The target is a DUF6950 domain-containing protein from Alphaproteobacteria.

Target sequence: MSRAMQLIDYLDAVRAKRFRPGSHDCGMYVAGWVKVATGVDHGERWRGRYRSMAGLTRVMAQDGFASHVDYIASLFPEIPPAVAQVGDLAVCEGSAMGIFASDRVFVLRPDGLGHLSRLKAERAFQI

Starting minibinder sequence: SEEALENLFVMYKFAFEELLLPEAVEEATKVYEEVIKGGGKISVEELKKKFKKIWEKHKHKVPQ

Predicted structure:
């Protein structure tokens, strides 16, 4: 199954889920995708340890990470957004995490799954 | 909502583009444009059924 087909299946599976820190937030959303793509659940370490985004910041600081983006940067090489491929990770709007599709980035926000031009990605990470 | 309908359309458009199905892209775009012109009153599930029919029609064309 191509990475694009895997991504569409993943996005369809999560599109109706309600934003909920600790189970479905921008970090857990991209961690779920990375699990589909690589088989490794990088969200497992954090699951159940927080119930708010402020709580996530606290538990990550206890483990030596400044933010969920800092944690992602420790796992994957940072690349220029212009060269990101389908399935690579994006940072948009300061700290929101997204997943690159062709000309869009699918970003999870507190109000749900949305999309932006890939030109809005501020940082990118290769998976 | 219209946002949910747009998200669904963008997802299927992306899928059809990546699978090299330009006729499916065109058909999905026309369906979506008609929905928006009609005020966006279709449910997400009804729109998904329309896009799934387009997929079923064209899936045999997917390259190896």
């Amino acid at each position: 199954m191509s990475r694009a087909m895997q991504l569409i299946d993943y996005l369809d599976a999560v599109r109706a889920k309600r934003f909920r820190p600790g189970s479905h937030d921008c970090g857990m959303y991209v961690a779920g995708w990375v699990k589909v793509a690589t088989g490794v659940d990088h969200g497992e370490r954090w699951r159940g340890r927080y119930r708010s985004m402020a709580g996530l910041t606290r538990v990550m600081a206890q483990d030596g990470f400044a933010s969920h983006v800092d944690y992602i940067a420790s796992l994957f090489p940072e690349i220029p957004p212009a060269v990101a491929q389908v399935g690579d990770l994006a940072v948009c709007e300061g700290s929101a995490m997204g997943i690159f599709a062709s000309d869009r980035v699918f970003v999870l926000r507190p109000d749900g799954l949305g999309h932006l031009s890939r030109l809005k990605a501020e940082r990118a990470f290769q998976i | 909502s219209e946002e949910a309908l747009e998200n669904l359309f963008v997802m299927y458009k992306f899928a059809f583009e990546e699978l090299l199905l330009p006729e499916a892209v065109e058909e999905a775009t026309k369906v979506y444009e008609e929905v928006i012109k009609g005020g966006g009153k279709i449910s997400v599930e009804e729109l998904k059924k329309k896009f799934k029919k387009i997929w079923e029609k064209h899936k045999h064309k997917v390259p190896q």

Every structure and binding outcome here comes from computational prediction, and none is measured.

## Design 1: V10A and M11H

With V10A and M11H in the binder's first helix, predicted binding drops. Neither this design nor the starting one can be placed reliably on the target, so no contacts explain the loss. The starting sequence remains the baseline, the best design so far and the one that receives the next mutations.

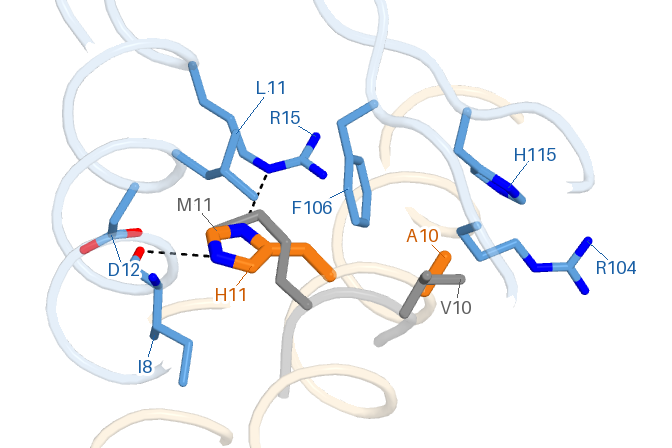
V10A and M11H near target I8, L11, F106 and H115, with old side chains gray, new ones orange and target residues blue. Only one of the repeated predictions is pictured each time, with dashes for its possible hydrogen bonds; only those that persist from model to model count as bonds in the text.

## Design 2: M11E and F14Q

When M11E and F14Q are modeled, the complex is destabilized. Both replace hydrophobic side chains on helix 1 with polar ones, which are costlier to bury. That may matter, but the binding geometry is uncertain and the two effects cannot be separated. Neither mutation is kept.

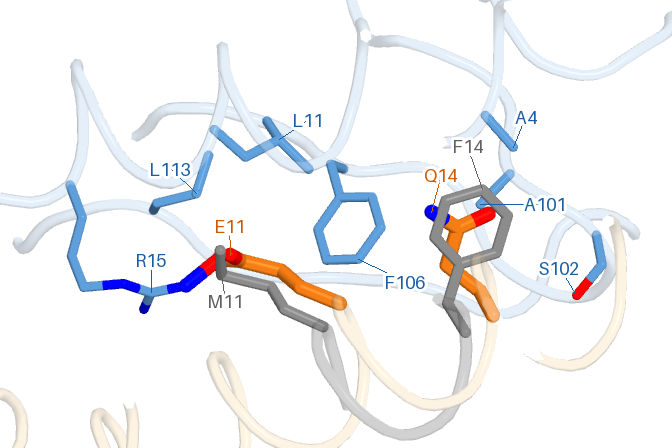
M11E and F14Q near target L11, R15, A101 and F106.

## Design 3: H58N

H58N appears to leave predicted affinity about the same. It exchanges an imidazole ring on helix 3 for a smaller amide. The binder still has no well-defined position on the target, and the baseline stands.

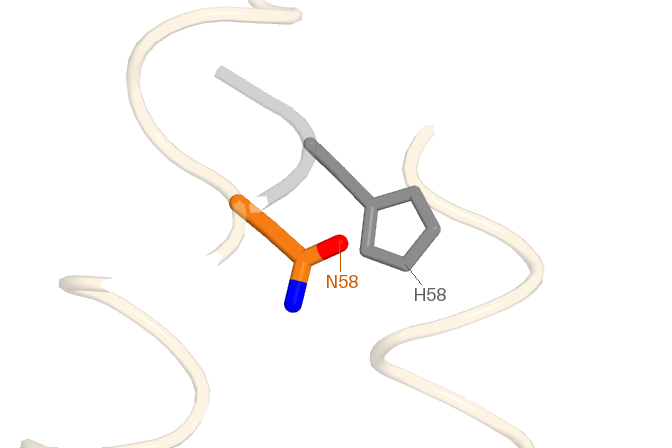
H58N, with no target residue near enough to draw.

## Design 4: E18Y

Swapped into the baseline, E18Y hardly alters predicted binding. Trading a negative charge on helix 1 for an aromatic ring leaves the docking as uncertain as before, so E18 stays.

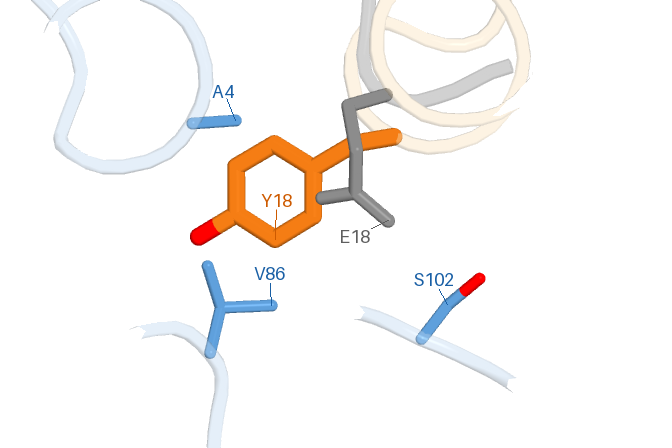
E18Y near target A4, V86 and S102.

## Design 5: F14D

With F14D, binding holds steady in the model. Aspartate removes bulk from helix 1 but adds a charge, and no dependable arrangement of the complex emerges. The mutation is set aside.

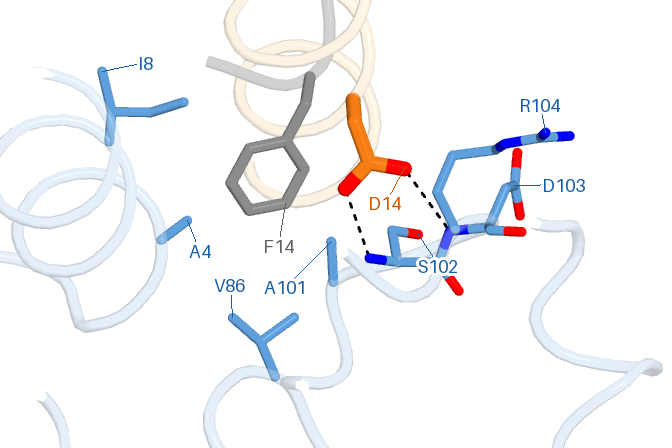
F14D near target A101, S102, D103 and R104.

## Design 6: F14A

When F14A is modeled, the complex is greatly stabilized. The binder now takes a definite position, with A14 on helix 1 resting against target A101 and F106.

The likely reason is close fit. Phenylalanine may be too large to let the helix approach, whereas alanine offers just a methyl group to this nonpolar patch. Aspartate is also smaller than phenylalanine yet brings no gain, which suggests that the site disfavors charge as well as bulk. F14A enters the baseline.

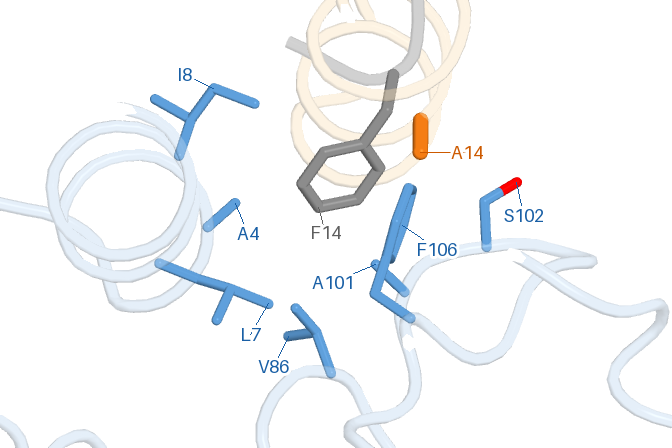
F14A near target V86, A101, S102 and F106.

## Design 7: A14H

A14H signals a large loss of predicted affinity. The alanine's fit against target A101 and F106 gives way to a complex with no reliable geometry. Like phenylalanine, histidine probably puts a ring where there is too little room. A14 stays.

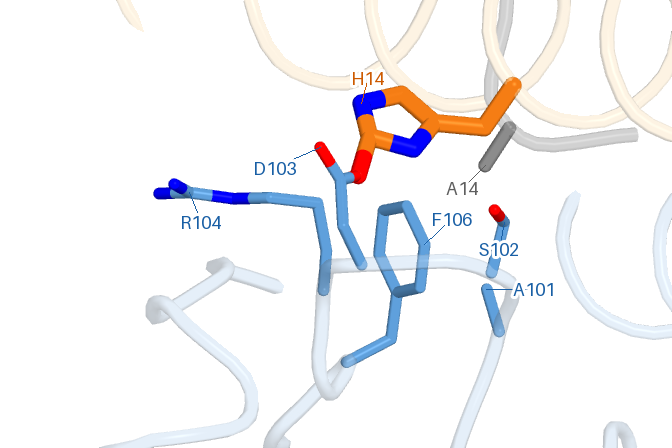
A14H near target A101, D103, R104 and F106.

## Design 8: M11L

Introduced into the baseline, M11L impairs predicted binding. On helix 1, M11 lies against target L11, D12, R15 and F106. Leucine gives up R15, keeps the others and adds target I8, while binder N7 gains a hydrogen bond to target H115.

These contacts do not clearly explain the loss. Methionine's flexible, unbranched chain may simply follow this surface better than branched leucine does. M11 is retained.

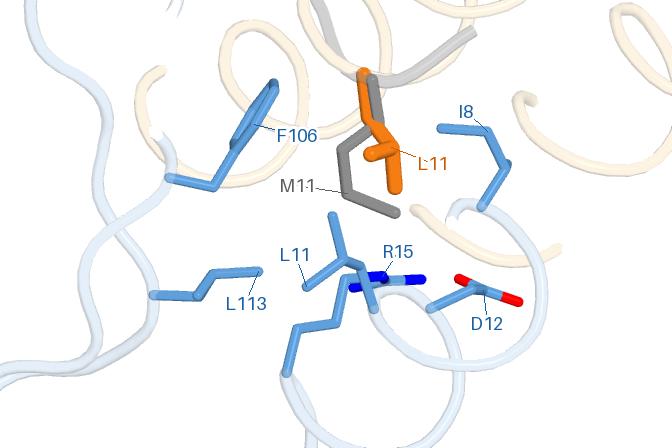
M11L near target I8, L11, D12, R15 and F106.

## Design 9: H58N

With H58N, now alongside F14A, modeled binding holds steady. Neither histidine nor asparagine makes lasting contact with the target from this helix 3 position, which plausibly explains the indifference. The baseline is unchanged.

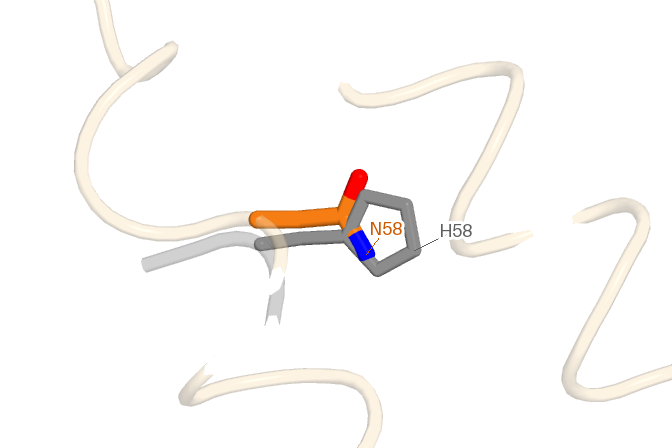
H58N, with no target residue within drawing range.

## Design 10: V10L

When V10L is modeled, the complex is essentially unaffected. V10 on helix 1 touches target R104, F106 and H115. Leucine keeps F106 and H115 but loses R104, and binder E6 loses its hydrogen bond to target H115. The larger side chain offers no evident advantage, so V10 stays.

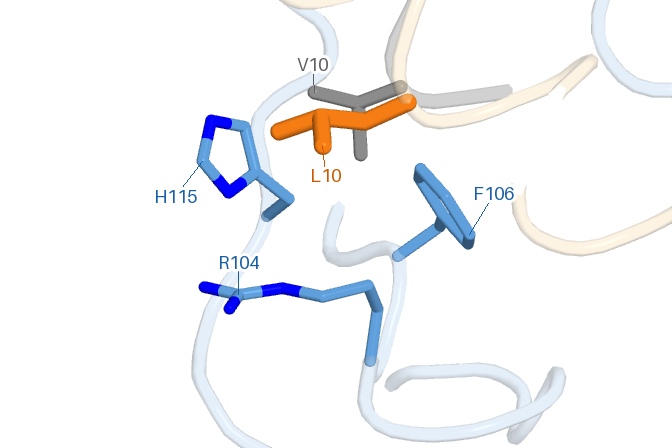
V10L near target R104, F106 and H115.

## Design 11: E3K and L20K

E3K and L20K together signal a gain in predicted affinity. E3, early in helix 1, has no persistent partner, but K3 forms a salt bridge with target D111. Binder position 20, in a loop, makes no steady contact as either leucine or lysine.

Placing a positive charge beside the target's aspartate is the likelier source of the gain, although neither mutation is tested alone. Both join the baseline.

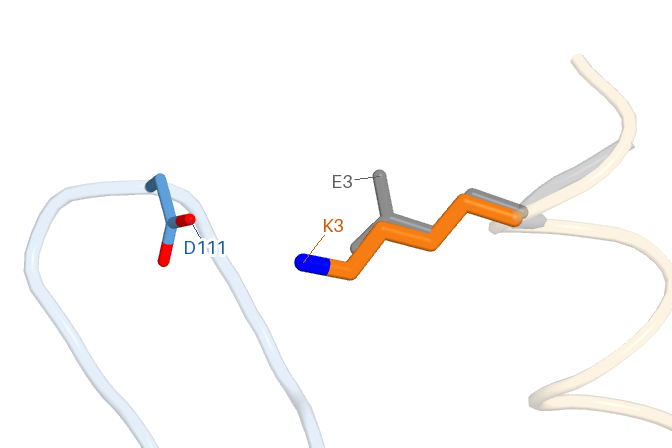
E3K near target D111.

## Design 12: A14T

Swapped into the baseline, A14T leaves predicted binding about level. Threonine keeps target A101 and exchanges F106 for S102 and R104. Meanwhile, binder V10 loses target R104, and binder E18 loses target A101. The site seems to accept a slightly larger, uncharged residue through local adjustments. The baseline keeps alanine.

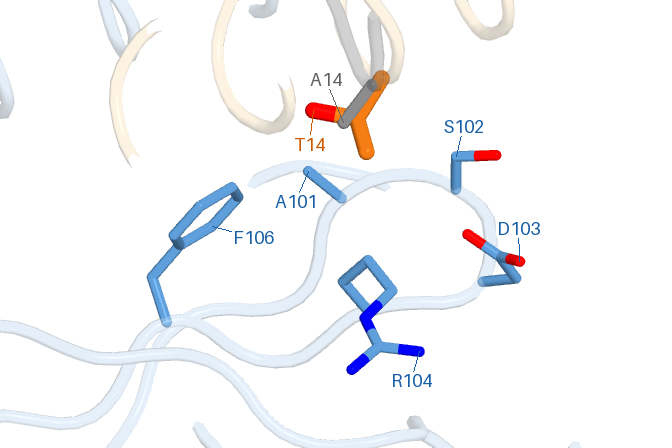
A14T near target A101, S102, R104 and F106.

## Design 13: V10Y and E17N

With V10Y and E17N on helix 1, predicted binding changes little. Tyrosine meets the same target residues as valine: R104, F106 and H115. E17 lies against target S102 and hydrogen-bonds to it, whereas N17 only grazes it. Elsewhere, binder K3 gains a hydrogen bond to the backbone of target D111, and binder E18 loses target A101.

Asparagine also removes a negative charge near target D103, so reduced repulsion may offset the lost bond. Neither mutation is carried forward.

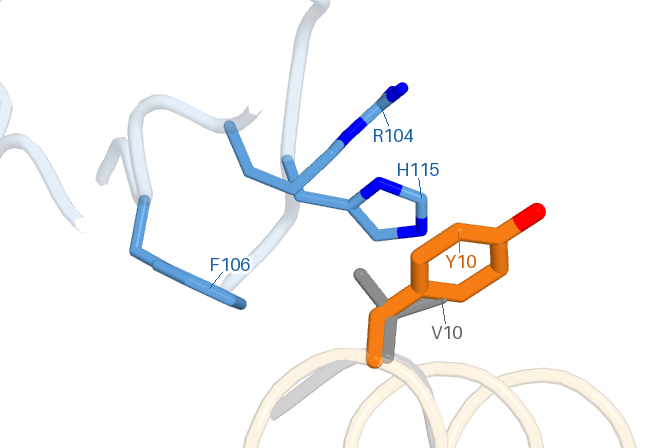
V10Y near target R104, F106 and H115.

## Design 14: V10A and W55A

When V10A and W55A are modeled, the complex is about as stable as before. A10 still reaches target F106 and H115, though not R104. On helix 3, removing the W55 ring ends its contact with target M5. Neither lost contact appears essential, but there is no gain and the baseline stands.

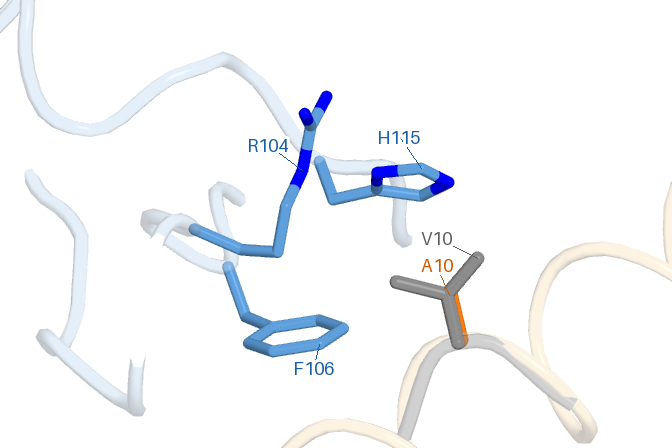
V10A near target R104, F106 and H115.

## Design 15: L8M and L19P

L8M and L19P point to a loss of predicted affinity. Binder position 8 only brushes target D12 and R15 with either side chain. L19, at the end of helix 1, sits against target A4 and M5, and proline loses that contact.

Other binder residues shift too: E17 no longer nestles against target S102, and E18 trades target A101 for A4. Near target D12, binder K48 loses its close packing and binder E45 brings a like charge.

Proline lacks a backbone amide hydrogen and may distort the end of the helix. That makes it the likelier cause, though L8M cannot be excluded. Both are discarded.

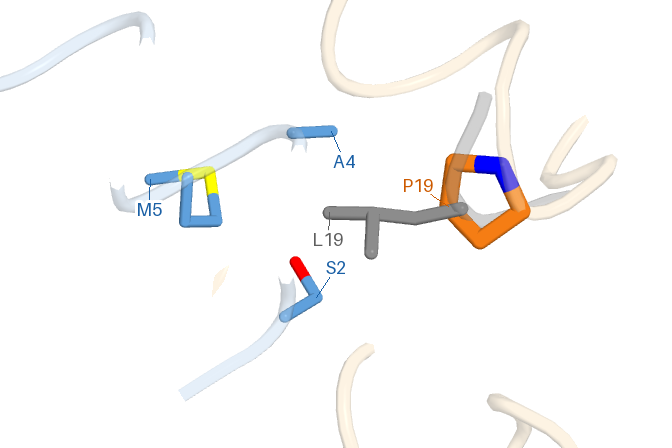
L19P near target S2, A4 and M5.

## Design 16: N7L

Placed in the baseline, N7L boosts predicted binding. N7 on helix 1 hydrogen-bonds to the backbone of target L113, while leucine instead settles against target F106, L113 and G114. Binder A15 also gains contact with target A4, and binder E6 loses its hydrogen bond to target H115.

Covering this largely nonpolar patch probably outweighs the lost hydrogen bonds, which must compete with water. N7L joins the baseline.

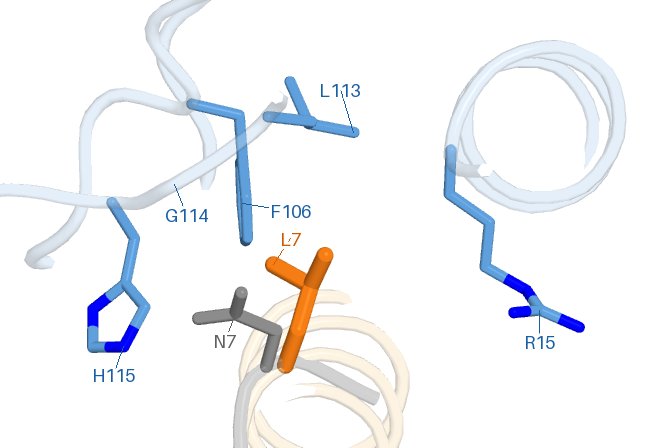
N7L near target F106, L113, G114 and H115.

## Design 17: E18Y

With E18Y, binding drops sharply in the model. E18 lies against target V86, A101 and S102 and hydrogen-bonds to the S102 backbone. Tyrosine loses that bond and touches only target A4 and V86. Binder A14, A15 and E17 also lose their packing against target A101, A4 and S102, respectively.

The ring may displace this whole stretch of helix 1. The same mutation is neutral in design 4, presumably because that baseline has no settled interface to disrupt. E18 stays.

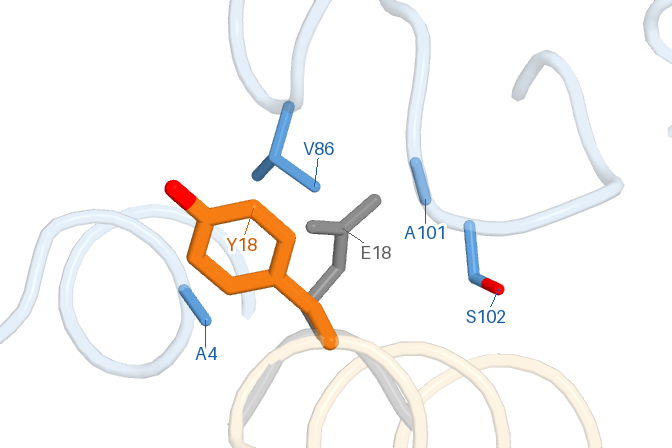
E18Y near target A4, V86, A101 and S102.

## Design 18: Y12L

When Y12L is modeled, the complex is largely unaffected. Either residue reaches target I8 from helix 1, suggesting that this contact does not need an aromatic ring. Target R15 gains binder M11 as a neighbor and loses binder V44, while binder A15 loses target A4. The mutation is not kept.

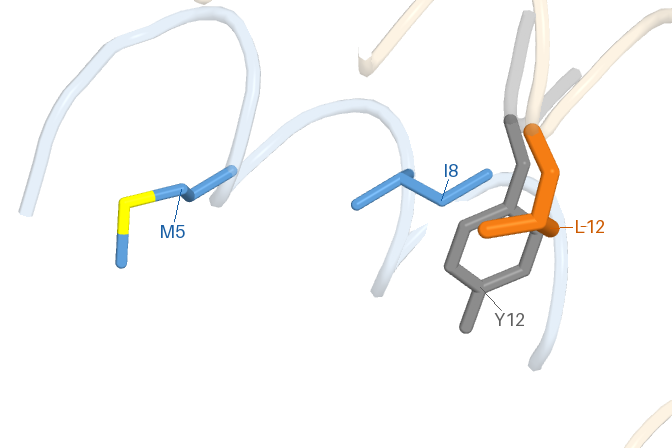
Y12L near target M5 and I8.

## What the predictions favor

The best overall is design 16, which carries E3K, N7L, F14A and L20K and is predicted to bind far better than the start.

Final sequence: SEKALELLFVMYKAAFEELKLPEAVEEATKVYEEVIKGGGKISVEELKKKFKKIWEKHKHKVPQ

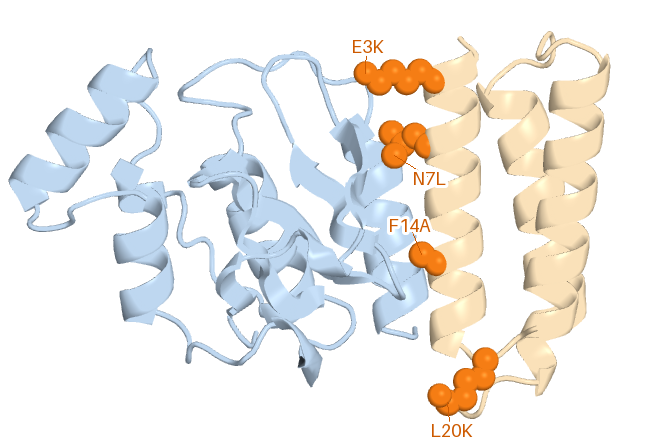
The whole final complex, with the target pale blue, the binder pale orange and side chains that differ from the start as orange spheres.

The predictions favor a binder whose first helix fits closely against target A101 and F106. Binder position 14 needs a small, uncharged side chain, with alanine and threonine performing alike. Along the same helix, they favor leucine at 7 for the patch around target L113, methionine over leucine at 11, and glutamate at 18 to meet the backbone of target S102. Lysine at 3, facing target D111, and leucine at 19, against target A4 and M5, also look useful, although that evidence comes from paired mutations.

Binder positions 10, 12, 17, 55 and 58 appear more tolerant. On helix 3, binder E45 and K48 form salt bridges with target R15 and D12, respectively, but their importance is untested. The predictions argue against a ring or a negative charge at binder position 14, tyrosine at 18 and, probably, proline at 19.